# Nanobody variants against a putative DNA repair protein from Escherichia coli

Target sequence: MNRTEVHPREVIKRALYHNAAAVVLAHNHPSGEVTPSKADRLITERLVQALGLVDIRVPDHLIVGGSQVFSFAEHGLL

Starting nanobody, numbered sequentially along the chain: EVQLVESGGGVVQPGGSLRLSCAASGFSVEGSYMYWYRQAAGIERELIASIDNGDGIKYVDSVKGRFTISRDNSENTMYLQMNSLRAEDTGLYYCATFDLVGDIGIMVWGQGTLVTVSS

Here is the predicted structure of the unmutated complex.
């Protein structure tokens, strides 16, 4: 599995830059397959926890690939 | 820095038309996932139209046939042409995109432009 490592500090910086009280996470799968891997689910949990420490809510995480979109919230994963 | 600025809202009568603009800076609208949302008073923000990185377009049923999403890459701007407007179309209209950090990012919104449909 060929995933770019995500550093929560960098995502937090972007959320703070936009002065966000809540963020929807987005993840790009260039292959077009939008089903989340175990690694995708683990990084989502980590990001939700990290953003929560600075009082930023995460109502959803969207995986996008071409015209397809997978919503974590719609599938009970968030 | 990724920024979006909506404009073109106003007051129109039922059956009227408006064209909304979403001016983008800090990224290219060409090849980007972009969205239109709207928020009526007392209701959560709802997705109404989307355009993907390959120009695939989707609309929710309530606007299909009446609204048209498009983008002009030379102006770095996305548009929403709204025809046959109804009272239920009243609300704040937002455009949105992803601000990515590597393969993951956050959704970024504009300030919104108000559309009021009333006689």
């Amino acid at each position: 599995m060929n995933r770019t490592e995500v550093h929560p500090r960098e995502v937090i910086k972007r959320a703070l830059y936009h002065n966000a009280a809540a963020v929807v996470l987005a993840h790009n799968h260039p292959s077009g397959e939008v089903t989340p891997s175990k690694a995708d689910r683990l990084i989502t949990e980590r990001l939700v926890q990290a953003l929560g420490l600075v009082d930023i809510r995460v109502p959803d995480h969207l995986i996008v690939g071409g015209s397809q979109v997978f919503s974590f919230a719609e599938h009970g994963l968030l | 820095e990724v920024q979006l600025v909506e404009s073109g809202g106003g007051v129109v009568q039922p059956g009227g038309s408006l064209r909304l603009s979403c001016a983008a800076s800090g990224f290219s609208v060409e090849g980007s996932y972009m969205y239109w949302y709207r928020q009526a008073a007392g209701i959560e923000r709802e997705l109404i139209a989307s355009i993907d990185n390959g120009d695939g377009i989707k609309y929710v049923d309530s606007v299909k046939g009446r609204f048209t999403i498009s983008r002009d890459n030379s102006e770095n701007t996305m548009y929403l042409q709204m025809n046959s407007l109804r009272a239920e179309d009243t609300g704040l209209y937002y455009c949105a995109t992803f601000d990515l950090v590597g393969d993951i990012g956050i959704m970024v919104w504009g300030q919104g432009t108000l559309v009021t449909v009333s006689s």

All structures and changes in binding were predicted, not measured.

1. Mutating aspartate 103 to arginine in CDR3 probably made no difference to binding. Asp103 had formed a backbone hydrogen bond with target Asn28, whereas Arg103 made a salt bridge with target Asp40, so one interaction may have offset the other. The starting design remained the running best.

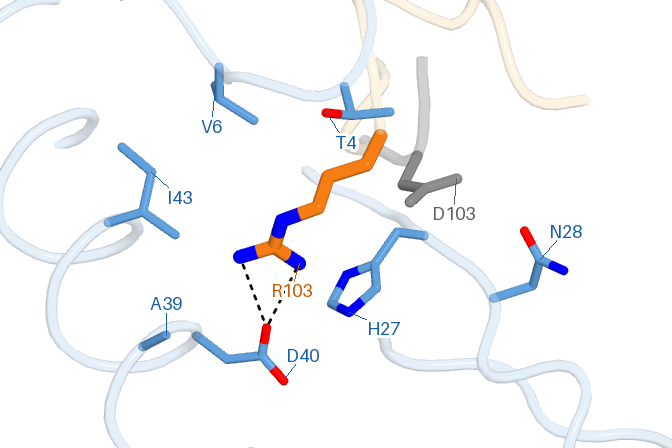
Aspartate 103 (gray) to arginine (orange), with target residues including Asn28 and Asp40 in blue. Here and below, any dashes link polar atoms that lie close in one sampled model; the text follows the consensus of the predictions, so the two can differ.

2. Once tyrosine 35 in CDR1 was changed to arginine, the predicted interaction strengthened, and this candidate became the running best. Tyr35 had only grazed target Val64, and Arg35 only grazed target Leu62 and Val69. Binder Phe98 gained packing against target Leu62, so the benefit may have been indirect.

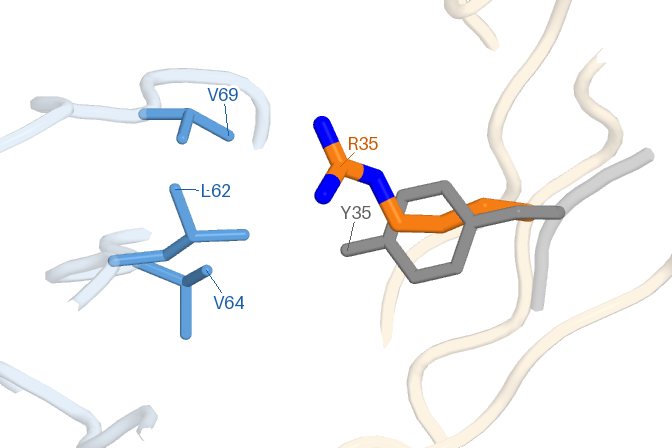
Tyrosine 35 to arginine, with target Leu62, Val64 and Val69.

3. Taken on its own, methionine 107 to glutamine in CDR3 appeared neutral in the prediction and was not kept. Both residues lay against target Val24 and hydrogen-bonded to it backbone to backbone. Glutamine's similar length and flexibility probably let it stand in for methionine.

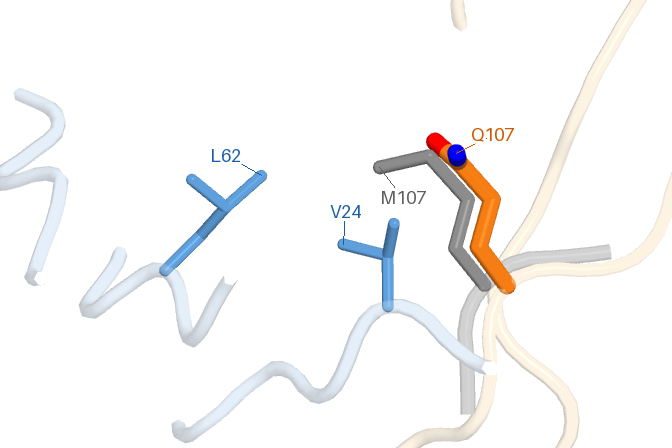
Methionine 107 to glutamine, with target Val24 and Leu62.

4. Leucine 100 to tryptophan in CDR3 was predicted to improve binding greatly, and it joined Arg35 in the running best. Leu100 had offered only a backbone hydrogen bond to target Arg14. Trp100 kept that bond and also packed against Ala26, His27, Asn28 and Val64 on the target's strands, suggesting that its broad indole ring covered a surface that leucine could not. Nearby, binder Ile104 gained contact with target Val11 and lost it with Leu47.

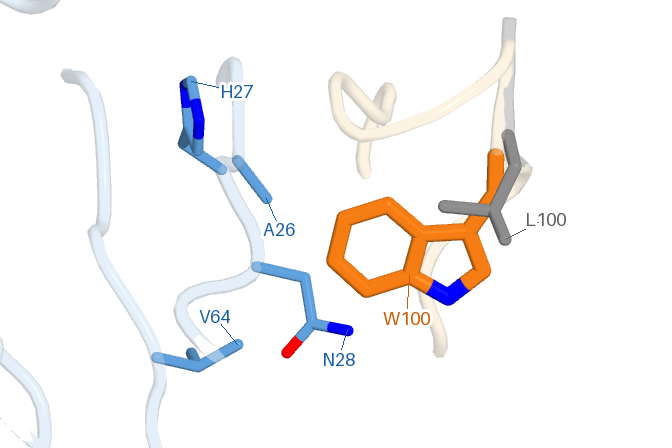
Leucine 100 to tryptophan, with target Ala26, His27, Asn28 and Val64.

5. With aspartate 52 changed to glutamine in CDR2, the modelled interaction weakened. Asp52 had rested against target loop residues Gly66 and Ser67, but Gln52 met only Ser67. The backbone hydrogen bonds from binder Trp100 and Asp103 to the target also disappeared. The longer, neutral side chain may have fitted this loop less well, and Asp52 stayed.

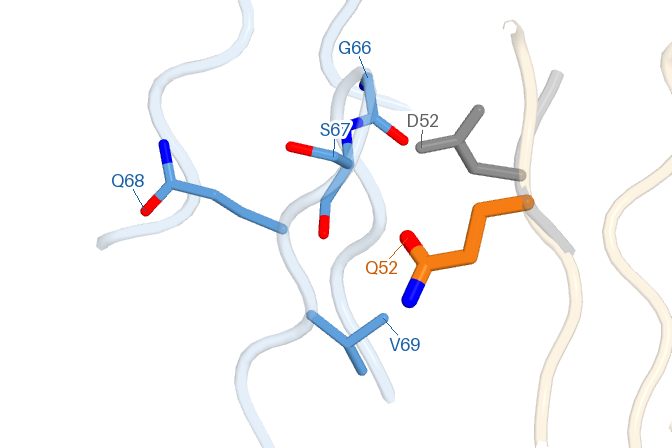
Aspartate 52 to glutamine, with target Gly66 and Ser67.

6. By itself, aspartate 103 to histidine appeared to leave predicted binding unchanged and was not carried forward. His103 kept the backbone hydrogen bond with target Asn28 and added packing on target Val6. With aspartate, arginine and histidine all faring alike, the side chain here seemed to matter little.

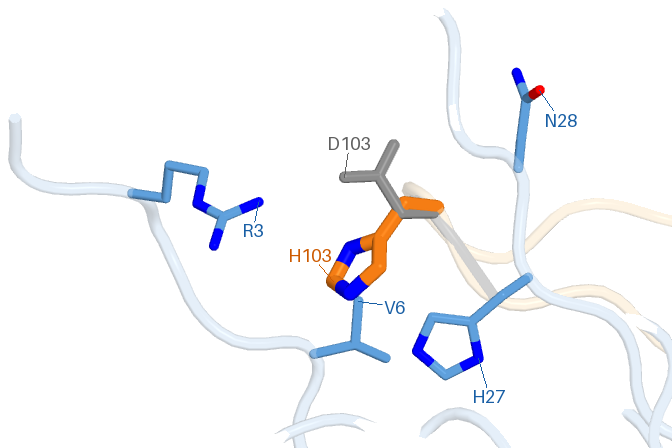
Aspartate 103 to histidine, with target Val6 and Asn28.

7. Tyrosine 33 to serine in CDR1 was predicted to impair binding severely and was dropped. Tyr33 had packed against target Val64 and Gly66 and hydrogen-bonded to the Gly66 backbone. Ser33 made no lasting contact, and binder Trp100 also lost touch with target Val64. Serine retained a hydroxyl but presumably lacked the reach and packing surface of the ring.

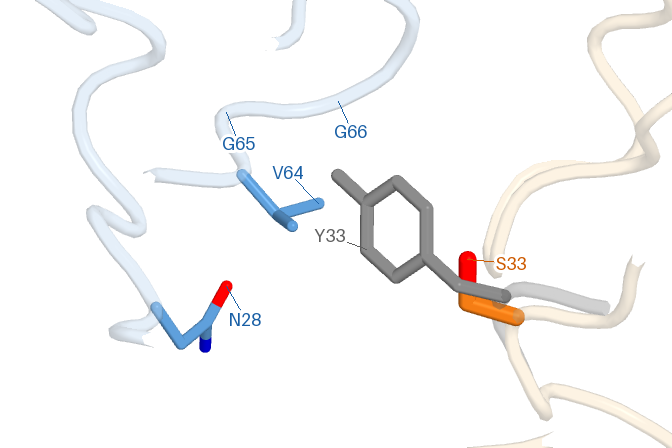
Tyrosine 33 to serine, with target Val64, Gly65 and Gly66.

8. After valine 108 in CDR3 was changed to isoleucine, the computed interaction stayed about the same, and the running best stood. Either residue packed against target His18, so the extra carbon apparently added little.

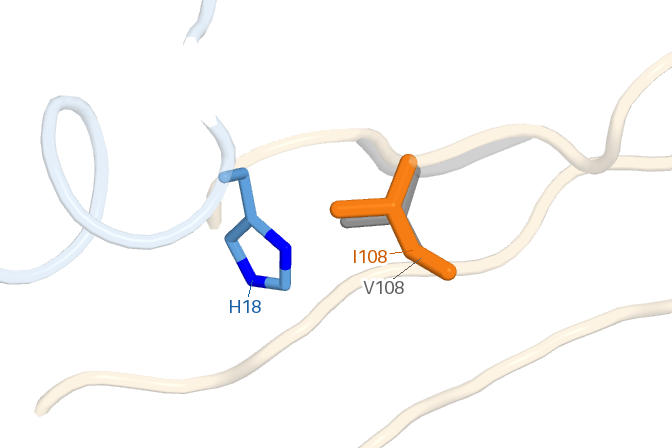
Valine 108 to isoleucine, with target His18.

9. Taken alone, methionine 107 to isoleucine appeared to disfavor binding in the model and was not kept. The backbone hydrogen bond and packing with target Val24 both survived, so the contacts did not explain the decline. Since glutamine had been tolerated, branching next to the backbone was one possible cause.

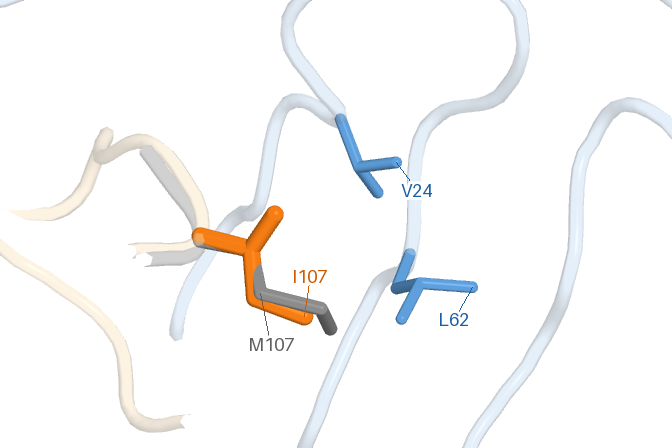
Methionine 107 to isoleucine, with target Val24 and Leu62.

10. Aspartate 99 to arginine in CDR3 was expected to impair binding, and Asp99 stayed. The aspartate had made a salt bridge with Arg14 and a hydrogen bond to His18 on a target helix. Arg99 still lay against target Arg14 but lost both interactions and brought two positive charges together, which probably caused repulsion.

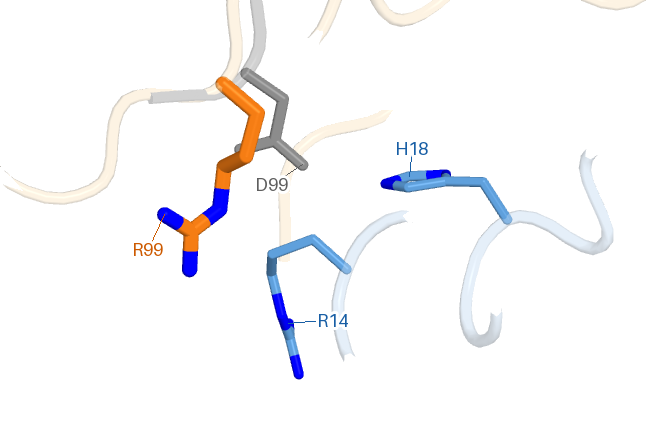
Aspartate 99 to arginine, with target Arg14 and His18.

11. Once aspartate 99 to glutamate was introduced, the predicted interaction held steady, leaving the running best in place. Glu99 preserved the salt bridge with target Arg14 and the hydrogen bond to His18, suggesting that the carboxylate mattered more than side-chain length. Binder Trp100 lost its backbone hydrogen bond to target Arg14 at no evident cost.

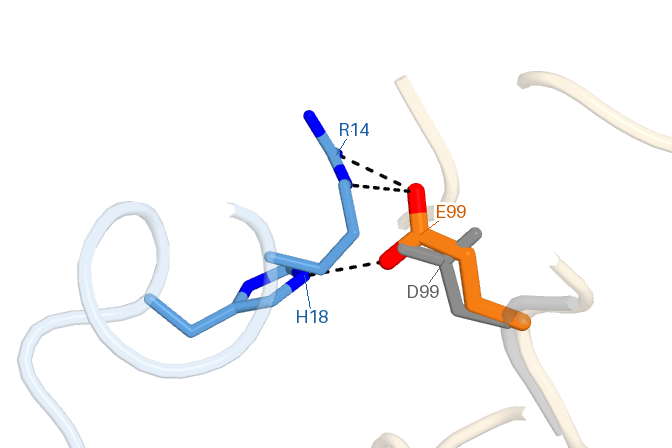
Aspartate 99 to glutamate, with target Arg14 and His18.

12. On its own, aspartate 52 to threonine appeared to reduce predicted binding and was dropped. Thr52 packed against target Ser67 and hydrogen-bonded to the Gly66 backbone, but neither it nor binder Tyr33 packed against Gly66. Binder Glu1 also lost its hydrogen bond to target Tyr17. Both replacements of Asp52 had thus given up its charge and its fit against target Gly66, and either loss may have mattered.

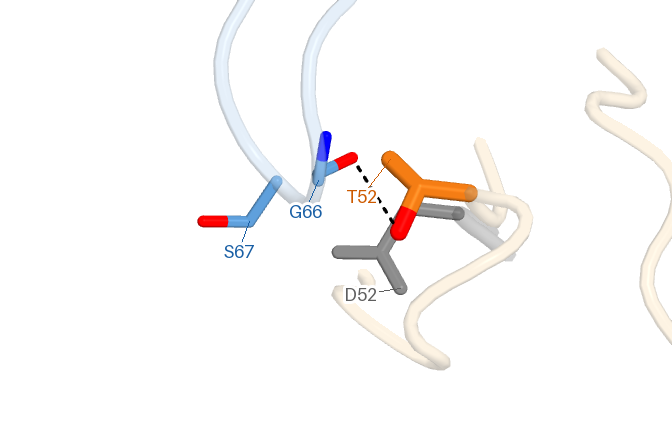
Aspartate 52 to threonine, with target Gly66 and Ser67.

13. Aspartate 99 to tyrosine was predicted to impair binding and was not adopted. Tyr99 packed against target Arg14 and hydrogen-bonded to it, but the salt bridge and the bond to target His18 were gone. Read alongside the arginine and glutamate candidates, this implied that the position needed an acid rather than contact alone.

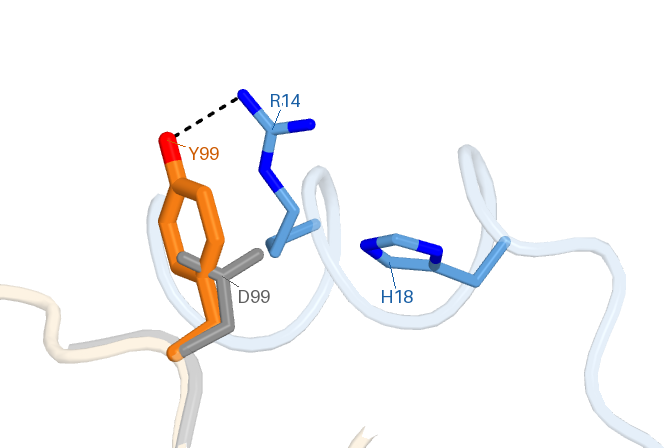
Aspartate 99 to tyrosine, with target Arg14 and His18.

14. When glycine 105 in CDR3 became arginine, the computed interaction weakened sharply, and Gly105 was retained. The glycine had paired its backbone with that of target strand residue Ala26. This candidate could not be placed reliably on the target, so its contacts were unknown. The close approach of the two backbones may have left no room for a large side chain.

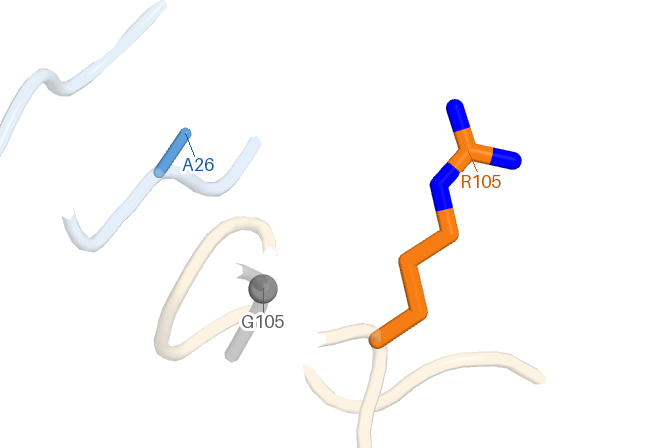
Glycine 105 to arginine, with target Ala26.

15. In isolation, tryptophan 100 to methionine appeared to disfavor modelled binding strongly, so Trp100 stayed. Like leucine, Met100 made the backbone hydrogen bond to target Arg14 but none of the packing on target Ala26, His27, Asn28 and Val64. Hydrophobicity without the large, flat ring was apparently not enough.

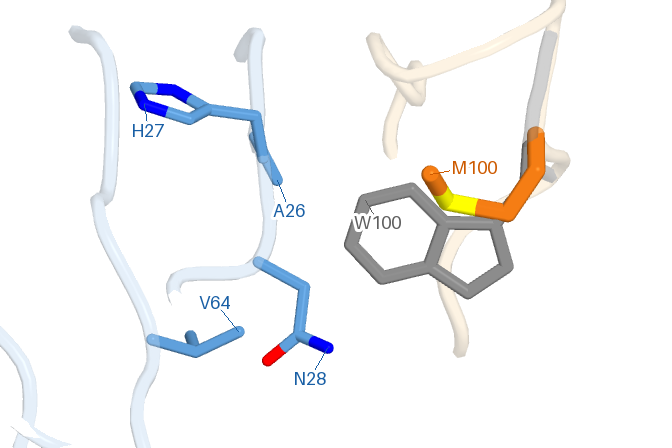
Tryptophan 100 to methionine, with target Ala26, His27, Asn28 and Val64.

16. Arginine 35 to serine was predicted to impair binding greatly and was dropped. Arg35 had merely brushed target Leu62 and Val69, and Ser35 had no consistent contact, a difference that hardly explained so large a loss. However, binder Tyr33 lost its packing and hydrogen bond with target Gly66, and binder Lys58 lost its bond to the target Ser67 backbone. Arginine may have supported neighboring contacts better than either serine or tyrosine.

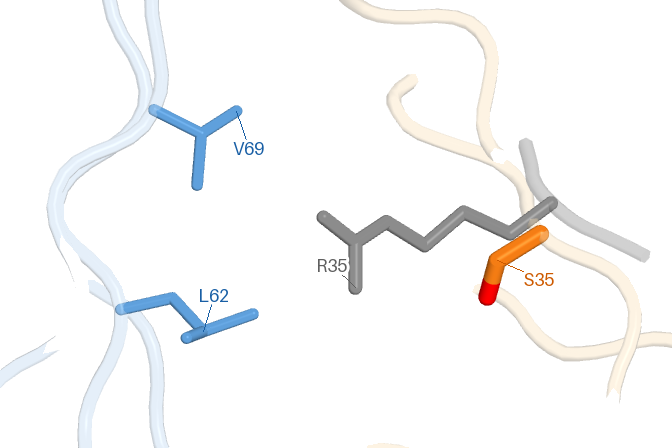
Arginine 35 to serine, with target Leu62 and Val69.

The best design overall was candidate 4, which combined tyrosine 35 to arginine with leucine 100 to tryptophan. It was predicted to bind far better than the starting nanobody, and its interface was modelled with confidence.

Final sequence: EVQLVESGGGVVQPGGSLRLSCAASGFSVEGSYMRWYRQAAGIERELIASIDNGDGIKYVDSVKGRFTISRDNSENTMYLQMNSLRAEDTGLYYCATFDWVGDIGIMVWGQGTLVTVSS

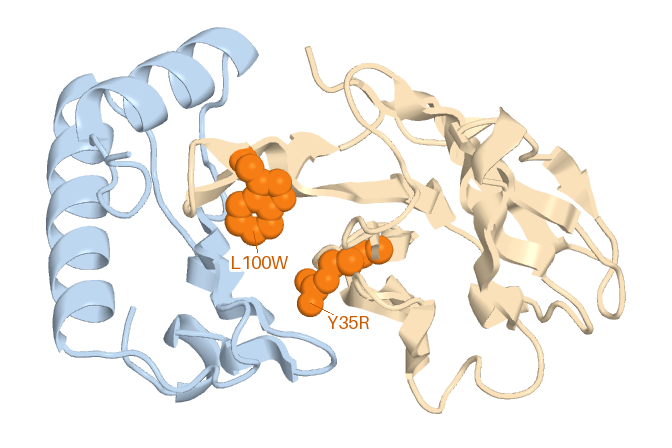
The final complex, with the target in pale blue, the binder in pale orange, and binder Arg35 and Trp100 as orange spheres.

The predictions favored a binder whose CDR3 ran along a target strand, with backbone hydrogen bonds from positions 103, 105 and 107 to target Asn28, Ala26 and Val24. They called for tryptophan at 100 to cover the strand surface, an acid at 99 facing target Arg14 and His18, and glycine at 105. Near the target's Gly66 loop, they preferred tyrosine at 33 and aspartate at 52, along with arginine at 35 despite its sparse contacts. Binder Phe98, Val101, Ile104 and Ile106 supplied further packing but were never varied.

Position 103 tolerated arginine or histidine, 107 tolerated glutamine, and 108 tolerated isoleucine. The predictions argued most strongly against serine at 33 or 35, leucine or methionine at 100, and arginine at 105. They also disfavored removing the acid at 52 or 99 and placing isoleucine at 107.